Designing a helical minibinder against a DUF7448 domain-containing protein

A tryptophan marks this site on the DUF7448 domain-containing protein. It shares a loop with two adjacent cysteines, and several acidic side chains lie nearby. Every structure and every change in binding described here comes from computation, not from measurement.

The target sequence is: MEINKQDFEKVKDLLLYKKVIEWKEDYIILEDGTKVEVYCSDHDCCAWADGTFKNVELDAAITNVEYKVVKDNEWNEGRDTRESEAVLTLLHNQNVIAQNMVEADGGNGGYYYSVASLRIGNFELPILNA

The starting minibinder, 68 residues long, is: DEERERYRRMLRDVEDSLEFLEAEMKKVKKASRKGRMDKKEAKRLLKKYTKRGRFLEKQKKKFEDFLA

Predicted complex (target, then binder):
């Protein structure tokens, strides 16, 4: 799922030049108190979406944001479903200071759907689907 | 009727997903015990699968209640 340019600029506006001061697997907190998370915002039946933070460095300011879709509704024969995967990357200059591993699946047999959404404070944006 | 049949299909799919998930968790535990998987990675996967299992159980309950 591609993020349109206007929405991605809004994401940057909300994140850039702020320090990450706290993190857990399911969220980070910025120096202004803003919570950033990726979660399943919509689904049907047994389909699931999620986002997990890793490689988080505290007290470094975010100077760039990148988003890359790695899998787009690829069939997984072993799990009998469609899978989507993406990585949201927060950078301080050229150094990764946080990553969110985003995923969504189509449920049993690939007949259903799920949506992972990025939430930054009160702003919410769908970023991956299956 | 159509709506009840849709819920019956969803319940079957959730039950199948739970069965698959439980089998995958057993494989990860076995692989970790036999040293075929990094223990930190196994712990991460099992935590993820446990979270997924709680979700599926919630969905199962929802569909069962509708069909009761």
């Amino acid at each position: 799922m591609e993020i349109n340019k206007q929405d991605f600029e809004k994401v940057k506006d909300l994140l850039l030049y702020k320090k990450v001061i706290e993190w857990k697997e399911d969220y980070i907190i910025l120096e202004d108190g803003t919570k950033v998370e990726v979660y399943c915002s919509d689904h049907d039946c047994c389909a699931w979406a999620d986002g997990t933070f890793k490689n988080v460095e505290l007290d470094a300011a975010i100077t760039n944001v990148e988003y890359k879709v790695v899998k787009d509704n690829e069939w997984n024969e072993g799990r009998d479903t469609r899978e989507s995967e993406a990585v949201l990357t927060l950078l301080h200059n050229q150094n990764v200071i946080a990553q969110n591993m985003v995923e969504a699946d189509g449920g049993n047999g690939g007949y259903y759907y799920s949506v992972a959404s990025l939430r930054i404070g009160n702003f919410e944006l769908p970023i991956l689907n299956a | 009727d159509e709506e009840r049949e849709r819920y019956r299909r969803m319940l079957r799919d959730v039950e199948d997903s739970l069965e698959f998930l439980e089998a995958e968790m057993k494989k990860v535990k076995k692989a970790s015990r036999k040293g075929r998987m990094d223990k930190k990675e196994a712990k991460r996967l099992l935590k993820k699968y446990t979270k997924r299992g709680r979700f599926l159980e919630k969905q199962k309950k929802k569909f069962e209640d509708f069909l009761a």

The binder's first helix meets target Cys45, Cys46, Arg79, Asn108 and Tyr112. Its second helix runs past target Trp48 and the carboxylates of Glu25, Asp50, Glu103 and Asp105. Each candidate is made from the best design so far, the incumbent, and is compared with it.

The first candidate combines D16E and Q59W. Binder Asp16, on the first helix, grazes target Asn108, while binder Gln59, on the second, hydrogen-bonds to the backbone of target Cys45. The pair is predicted to hurt binding badly. Glu16 hydrogen-bonds to target Asn108, but Trp59 gives up the backbone bond to rest on target His43, and binder Met10 leaves target Tyr112. The bulky indole may disturb the fit.

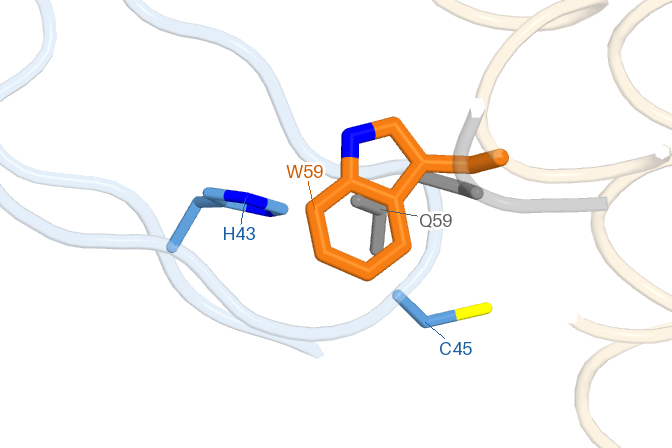
Q59W near target His43 and Cys45, with the old side chain gray, the new one orange and target residues blue. Only one of the repeated predictions is pictured each time, with dashes for its possible hydrogen bonds; the discussion ignores those that don't recur across predictions.

Next come F20Y and R52K. Binder Phe20 lies against target Gly78 and Arg79. Binder Arg52 touches target Trp48 and forms a salt bridge with Asp105, but sits near the like charge of target Arg79. The predicted effect on binding is favorable, and both replacements carry forward. Tyr20 and Lys52 preserve the packing and the bridge, the close approach to Arg79 disappears, and binder Lys51 gains contact with target Trp48. Reduced repulsion is a plausible reason, though neither replacement is tested alone.

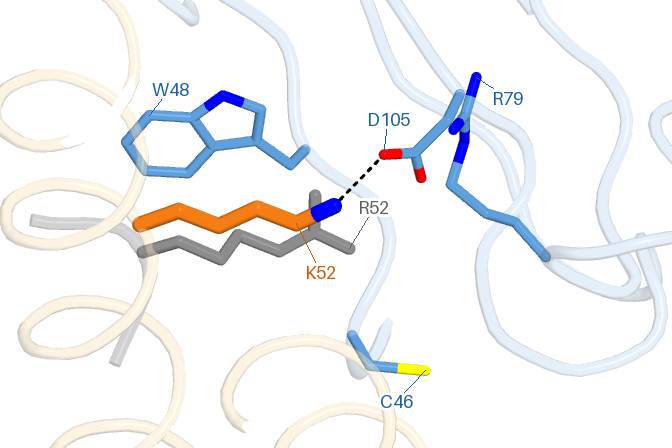
R52K among target Cys46, Trp48, Arg79 and Asp105.

Y20H and Q59E replace the tyrosine beside target Gly78 and Arg79 and the glutamine that now touches target His43 as well as Cys45. The modelled interaction roughly keeps the incumbent's strength, so the incumbent stays. His20 only brushes the target, whereas Glu59 hydrogen-bonds to target His43. A loss and a gain may cancel.

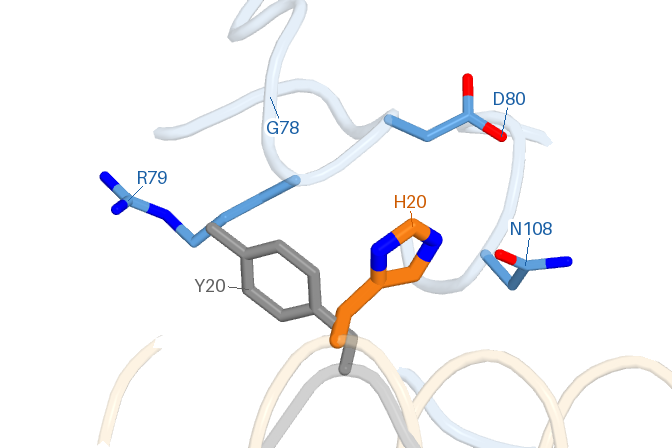
Y20H beside target Gly78, Arg79, Asp80 and Asn108.

K52M and Q59S alter the lysine that meets target Trp48 and Asp105 and the glutamine bonded to target Cys45. In the model, they hurt binding severely. Met52 still touches Trp48 but cannot form a salt bridge, and Ser59 scarcely reaches the target. Binder Phe55 also loses target Cys46 and Ala47, suggesting that the polar links help seat the helix.

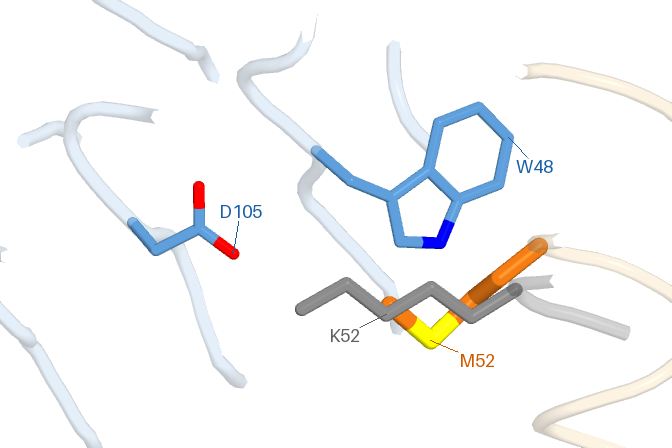
K52M with target Trp48 and Asp105.

F55L is a single replacement on the second helix, where the phenyl ring nestles against target His43, Cys46, Ala47 and Trp48. Its computed effect is strongly unfavorable. Leu55 retains only His43. Leucine is hydrophobic too, so the loop probably needs the breadth and flatness of the ring.

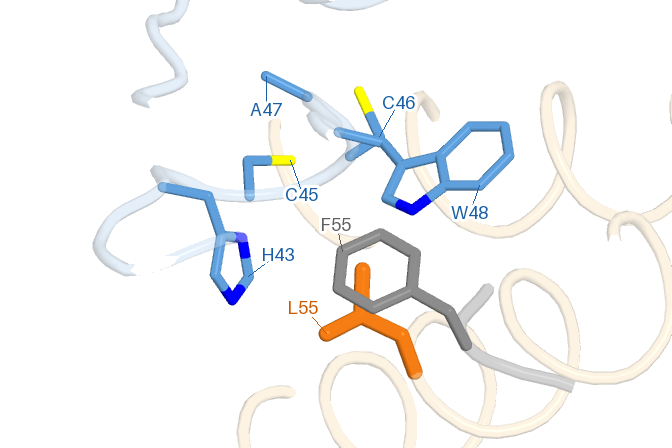
F55L beside target His43, Cys45, Cys46, Ala47 and Trp48.

Consider K51M with Q59N. Binder Lys51 lies along target Trp48 and pairs with Asp50, and binder Gln59 contacts target His43 and Cys45. The predicted interaction loses much strength against the incumbent. Asn59 preserves the backbone hydrogen bond, but Met51 finds no lasting partner. The missing lysine contacts are a likely cause, although contacts on the first helix shift too.

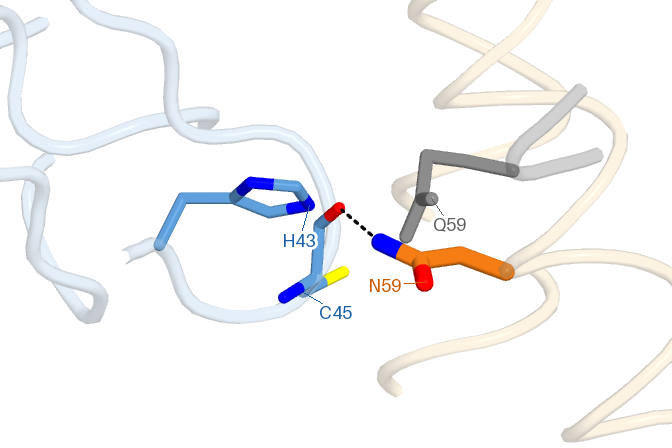
Q59N near target His43 and Cys45.

F55H puts a smaller, polar ring in place of the phenyl group against target His43, Cys46, Ala47 and Trp48. It is expected to hurt binding greatly. His55 keeps His43 and Trp48 and hydrogen-bonds to the Ala47 backbone, yet no longer packs against Cys46 or Ala47. A new hydrogen bond apparently cannot repay the lost nonpolar contact.

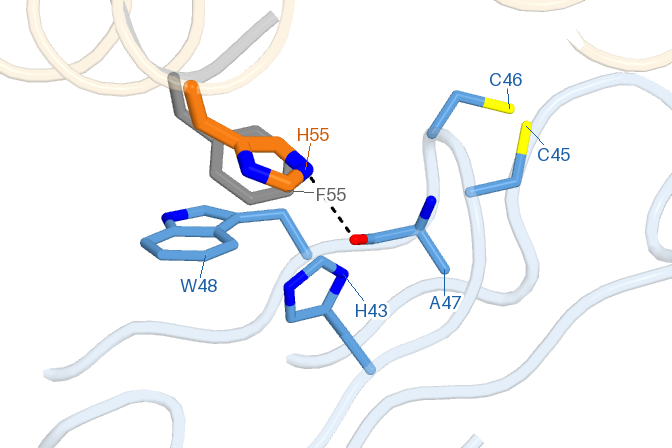
F55H beside target His43, Cys45, Cys46, Ala47 and Trp48.

K48Q and Q59R change a lysine paired with target Glu103 and the glutamine at target His43 and Cys45. The predicted effect is very unfavorable. Gln48 trades the salt bridge for a hydrogen bond to target Thr52. Arg59 keeps the glutamine's contacts, so suspicion falls on the lost bridge, though binder Phe55 also slips from target Cys46.

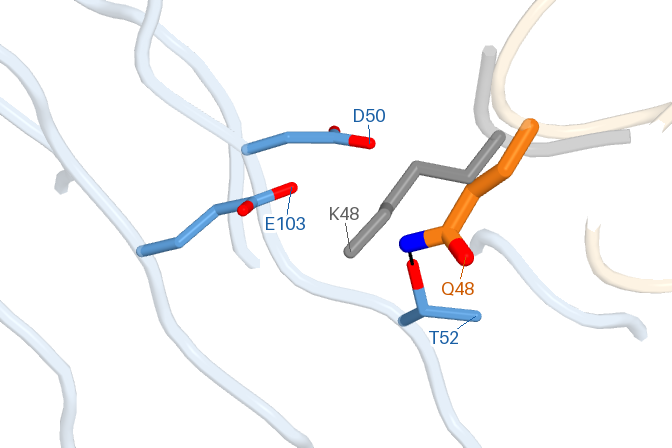
K48Q with target Asp50, Thr52 and Glu103.

R44A and K48D replace two positive side chains on the second helix, one near the like charge of target Lys54 and one bridging to target Glu103. The modelled interaction is far weaker than the incumbent's. Neither Ala44 nor Asp48 holds a steady contact. Any relief of repulsion is probably outweighed by losing the bridge and presenting an acid to an acidic surface.

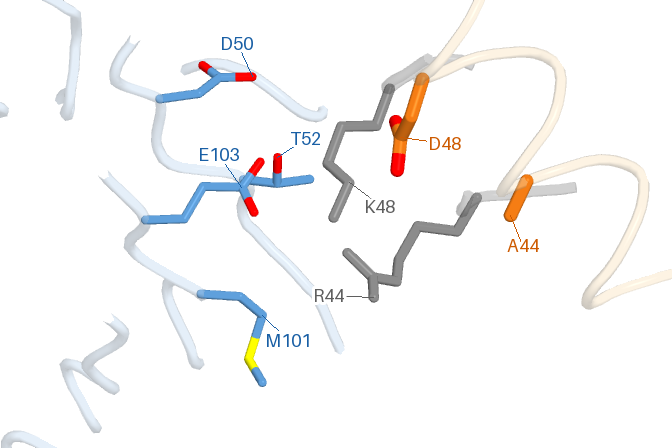
K48D and R44A with target Asp50, Thr52, Met101 and Glu103.

On the first helix, D16V and E24D replace residues that only skim target Asn108 and Arg79, respectively. The pair is predicted to help binding, and this candidate becomes the incumbent. Val16 packs against Asn108, and Asp24 forms a salt bridge with Arg79. Farther away, binder Glu41 pairs with target Lys54 and binder Arg44 hydrogen-bonds to target Thr52. The benefit may therefore reflect better seating of both helices.

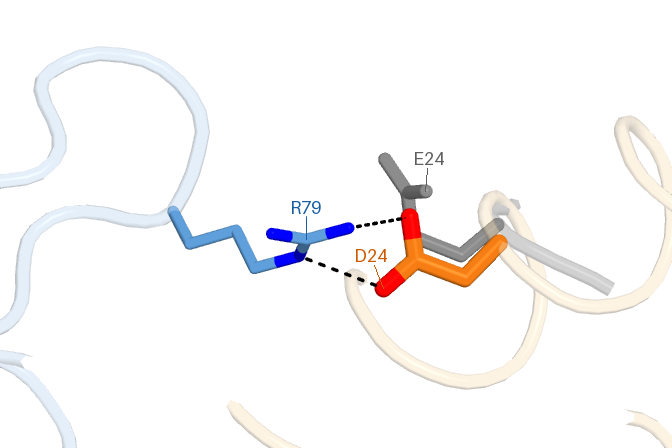
E24D beside target Arg79.

Y20R and K52M exchange the ring now resting on target Gly78, Arg79 and Asp80 and the lysine paired with target Asp105. The computed effect on binding is unfavorable. Arg20 gains a salt bridge to Asp80 and hydrogen bonds to target Asn108 and the Arg79 backbone. Met52, however, loses Asp105, and binder Glu41 parts from target Lys54. The new polar contacts seem insufficient to cover these losses.

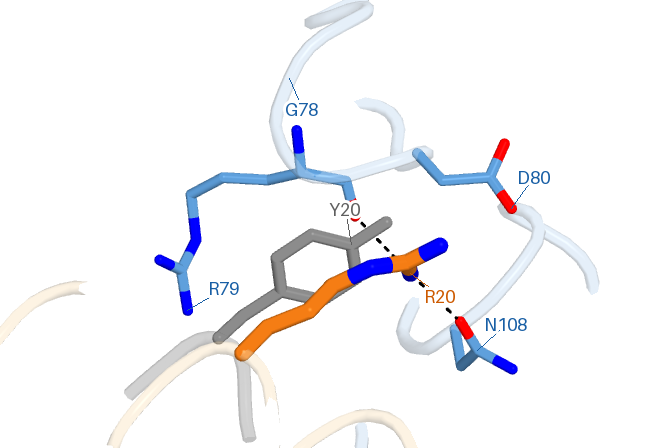
Y20R among target Gly78, Arg79, Asp80 and Asn108.

Take V14P with Y49F. Binder Val14 touches target Cys46, while binder Tyr49 has only a glancing contact with target Arg79. The predicted interaction loses a great deal of strength. Pro14 touches both target cysteines and Phe49 has no regular partner, so the contacts hardly explain the drop. Proline lacks the amide hydrogen that a helix uses, and may destabilize the first helix.

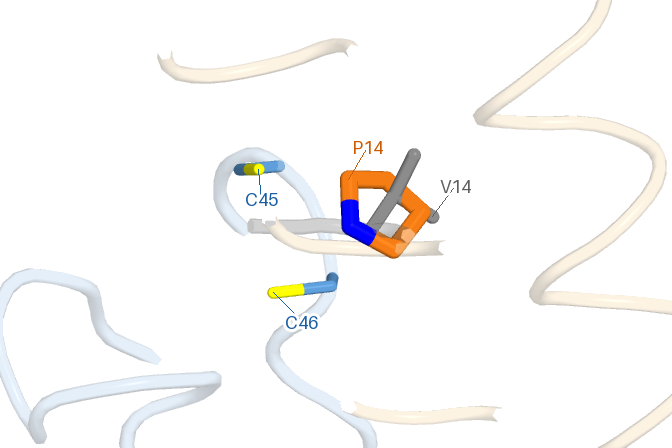
V14P against target Cys45 and Cys46.

K47H replaces a second-helix lysine that forms a salt bridge with target Glu25. In the model it helps binding, and it joins the incumbent. His47 lies against target Glu25 and Asp26 and hydrogen-bonds to Asp26, while binder Arg44 settles onto target Thr52. This acidic loop seems better served by a compact polar ring than by a flexible charged chain.

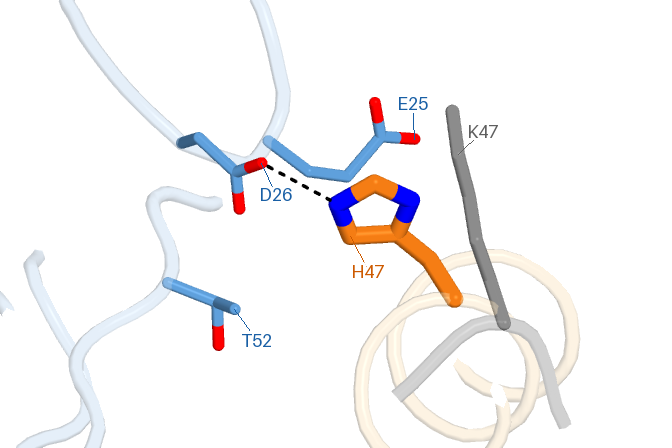
K47H with target Glu25, Asp26 and Thr52.

K43R and F63I change another lysine paired with target Glu25 and a ring resting on target Cys45. The predicted effect is about neutral, and neither is kept. Arg43 and Ile63 barely reach those partners, and binder Gln59 swaps its backbone bond for contact with target His43. The original contacts may contribute little, or the new packing may compensate.

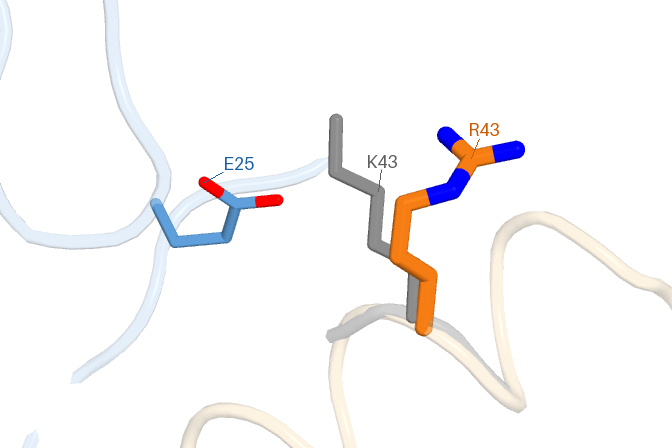
K43R near target Glu25.

K52L and F63E replace the lysine at target Trp48 and Asp105 and the phenylalanine at target Cys45. The modelled interaction loses strength against the incumbent. Leu52 retains only Trp48, Glu63 hardly meets Cys45, and binder Gln59 loses its backbone bond. As with methionine, packing at position 52 seems no substitute for charge, although Glu63 may share the blame.

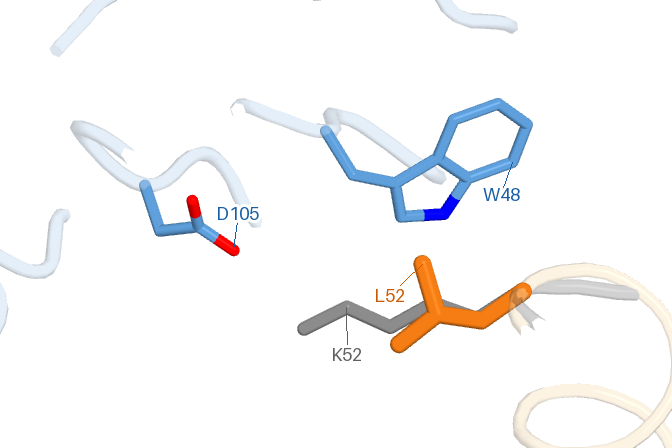
K52L with target Trp48 and Asp105.

F55W and F63W enlarge two rings, the first set against target His43, Cys46, Ala47 and Trp48, the second against target Cys45. Together they are predicted to hurt binding. Trp55 keeps only His43 and Trp48, Trp63 makes no persistent contact, and the backbone bond from binder Gln59 disappears. The indoles may be too large to sit closely along this loop.

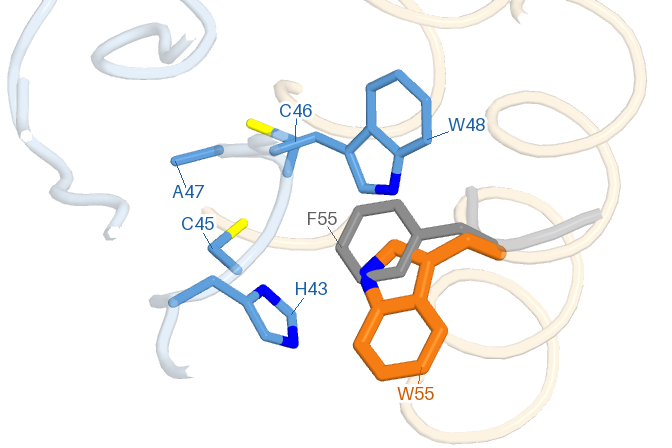
F55W beside target His43, Cys45, Cys46, Ala47 and Trp48.

Now consider R44K with K52I. Binder Arg44 hydrogen-bonds to target Thr52 and lies across Lys54 and Met101, while binder Lys52 meets target Trp48 and Asp105. The expected effect on binding is unfavorable. Lys44 loses its hold on the target, Ile52 keeps only Trp48, and the bridge from binder Glu41 breaks. Charge alone apparently cannot reproduce arginine's contacts, but losing Asp105 could also explain the result.

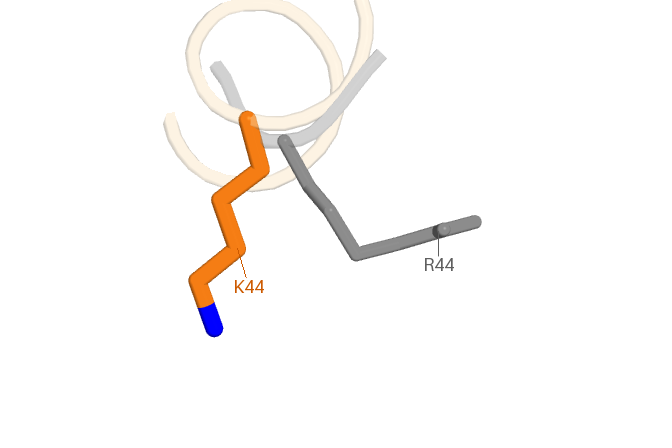
R44K, with the old binder laid onto the new pose and no target residue close enough to draw.

R44M and F63A replace that arginine at target Thr52, Lys54 and Met101 and the ring at target Cys45. The predicted interaction is weaker than the incumbent's. Met44 touches Thr52 and Lys54 without a hydrogen bond, Ala63 falls short of the target, and binder Glu41 again loses its bridge. Arginine may organize this polar patch, though its contribution is never isolated.

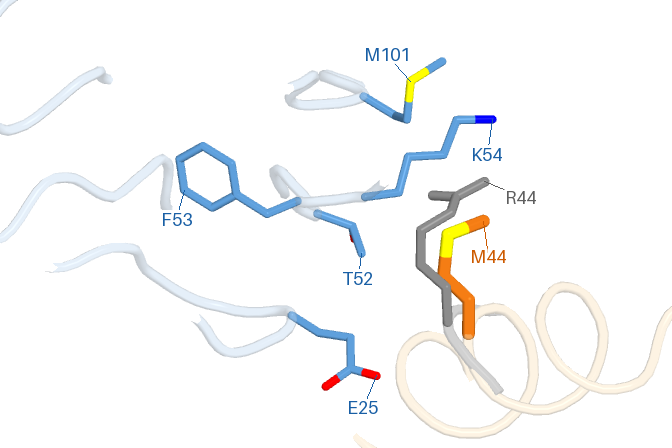
R44M with target Glu25, Thr52, Phe53, Lys54 and Met101.

The best design overall is the candidate that introduces K47H. It also carries D16V, F20Y, E24D and R52K, and is predicted to bind far better than the start, with a confidently modelled interface.

Its sequence is: DEERERYRRMLRDVEVSLEYLEADMKKVKKASRKGRMDKKEAKRLLHKYTKKGRFLEKQKKKFEDFLA

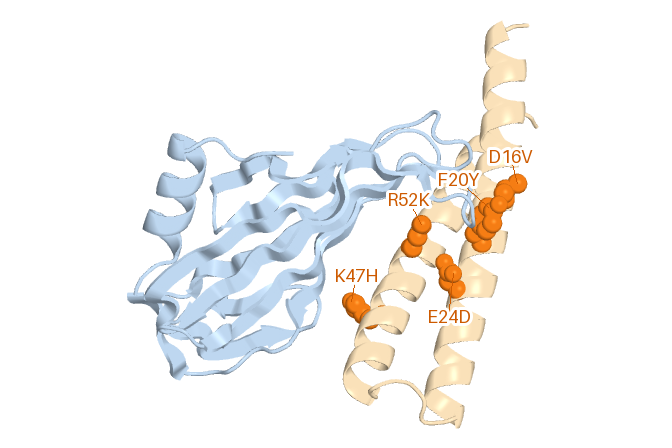
The whole final complex, with the target pale blue, the binder pale orange and side chains that differ from the start as orange spheres.

The predictions favor a phenylalanine at binder position 55, fitted against target His43, Cys46, Ala47 and Trp48. Around it they favor lysines at binder positions 48, 51 and 52, whose hydrocarbon stems touch the target tryptophan while their charges reach target Glu103, Asp50 and Asp105, respectively. The evidence for these lysines comes from paired replacements, whereas histidine at position 47, facing target Glu25 and Asp26, is favored on its own.

Farther out, the favored binder places Arg44 at target Thr52, Val16 at target Asn108, and Tyr20 and Asp24 at target Arg79, again on paired evidence. Position 59 keeps glutamine for the target Cys45 backbone, though glutamate appears tolerated, as does isoleucine at 63. The predictions argue against leucine, histidine and probably tryptophan at 55, against neutralizing or reversing the charges at 48, 51 and 52, and probably against proline within the first helix.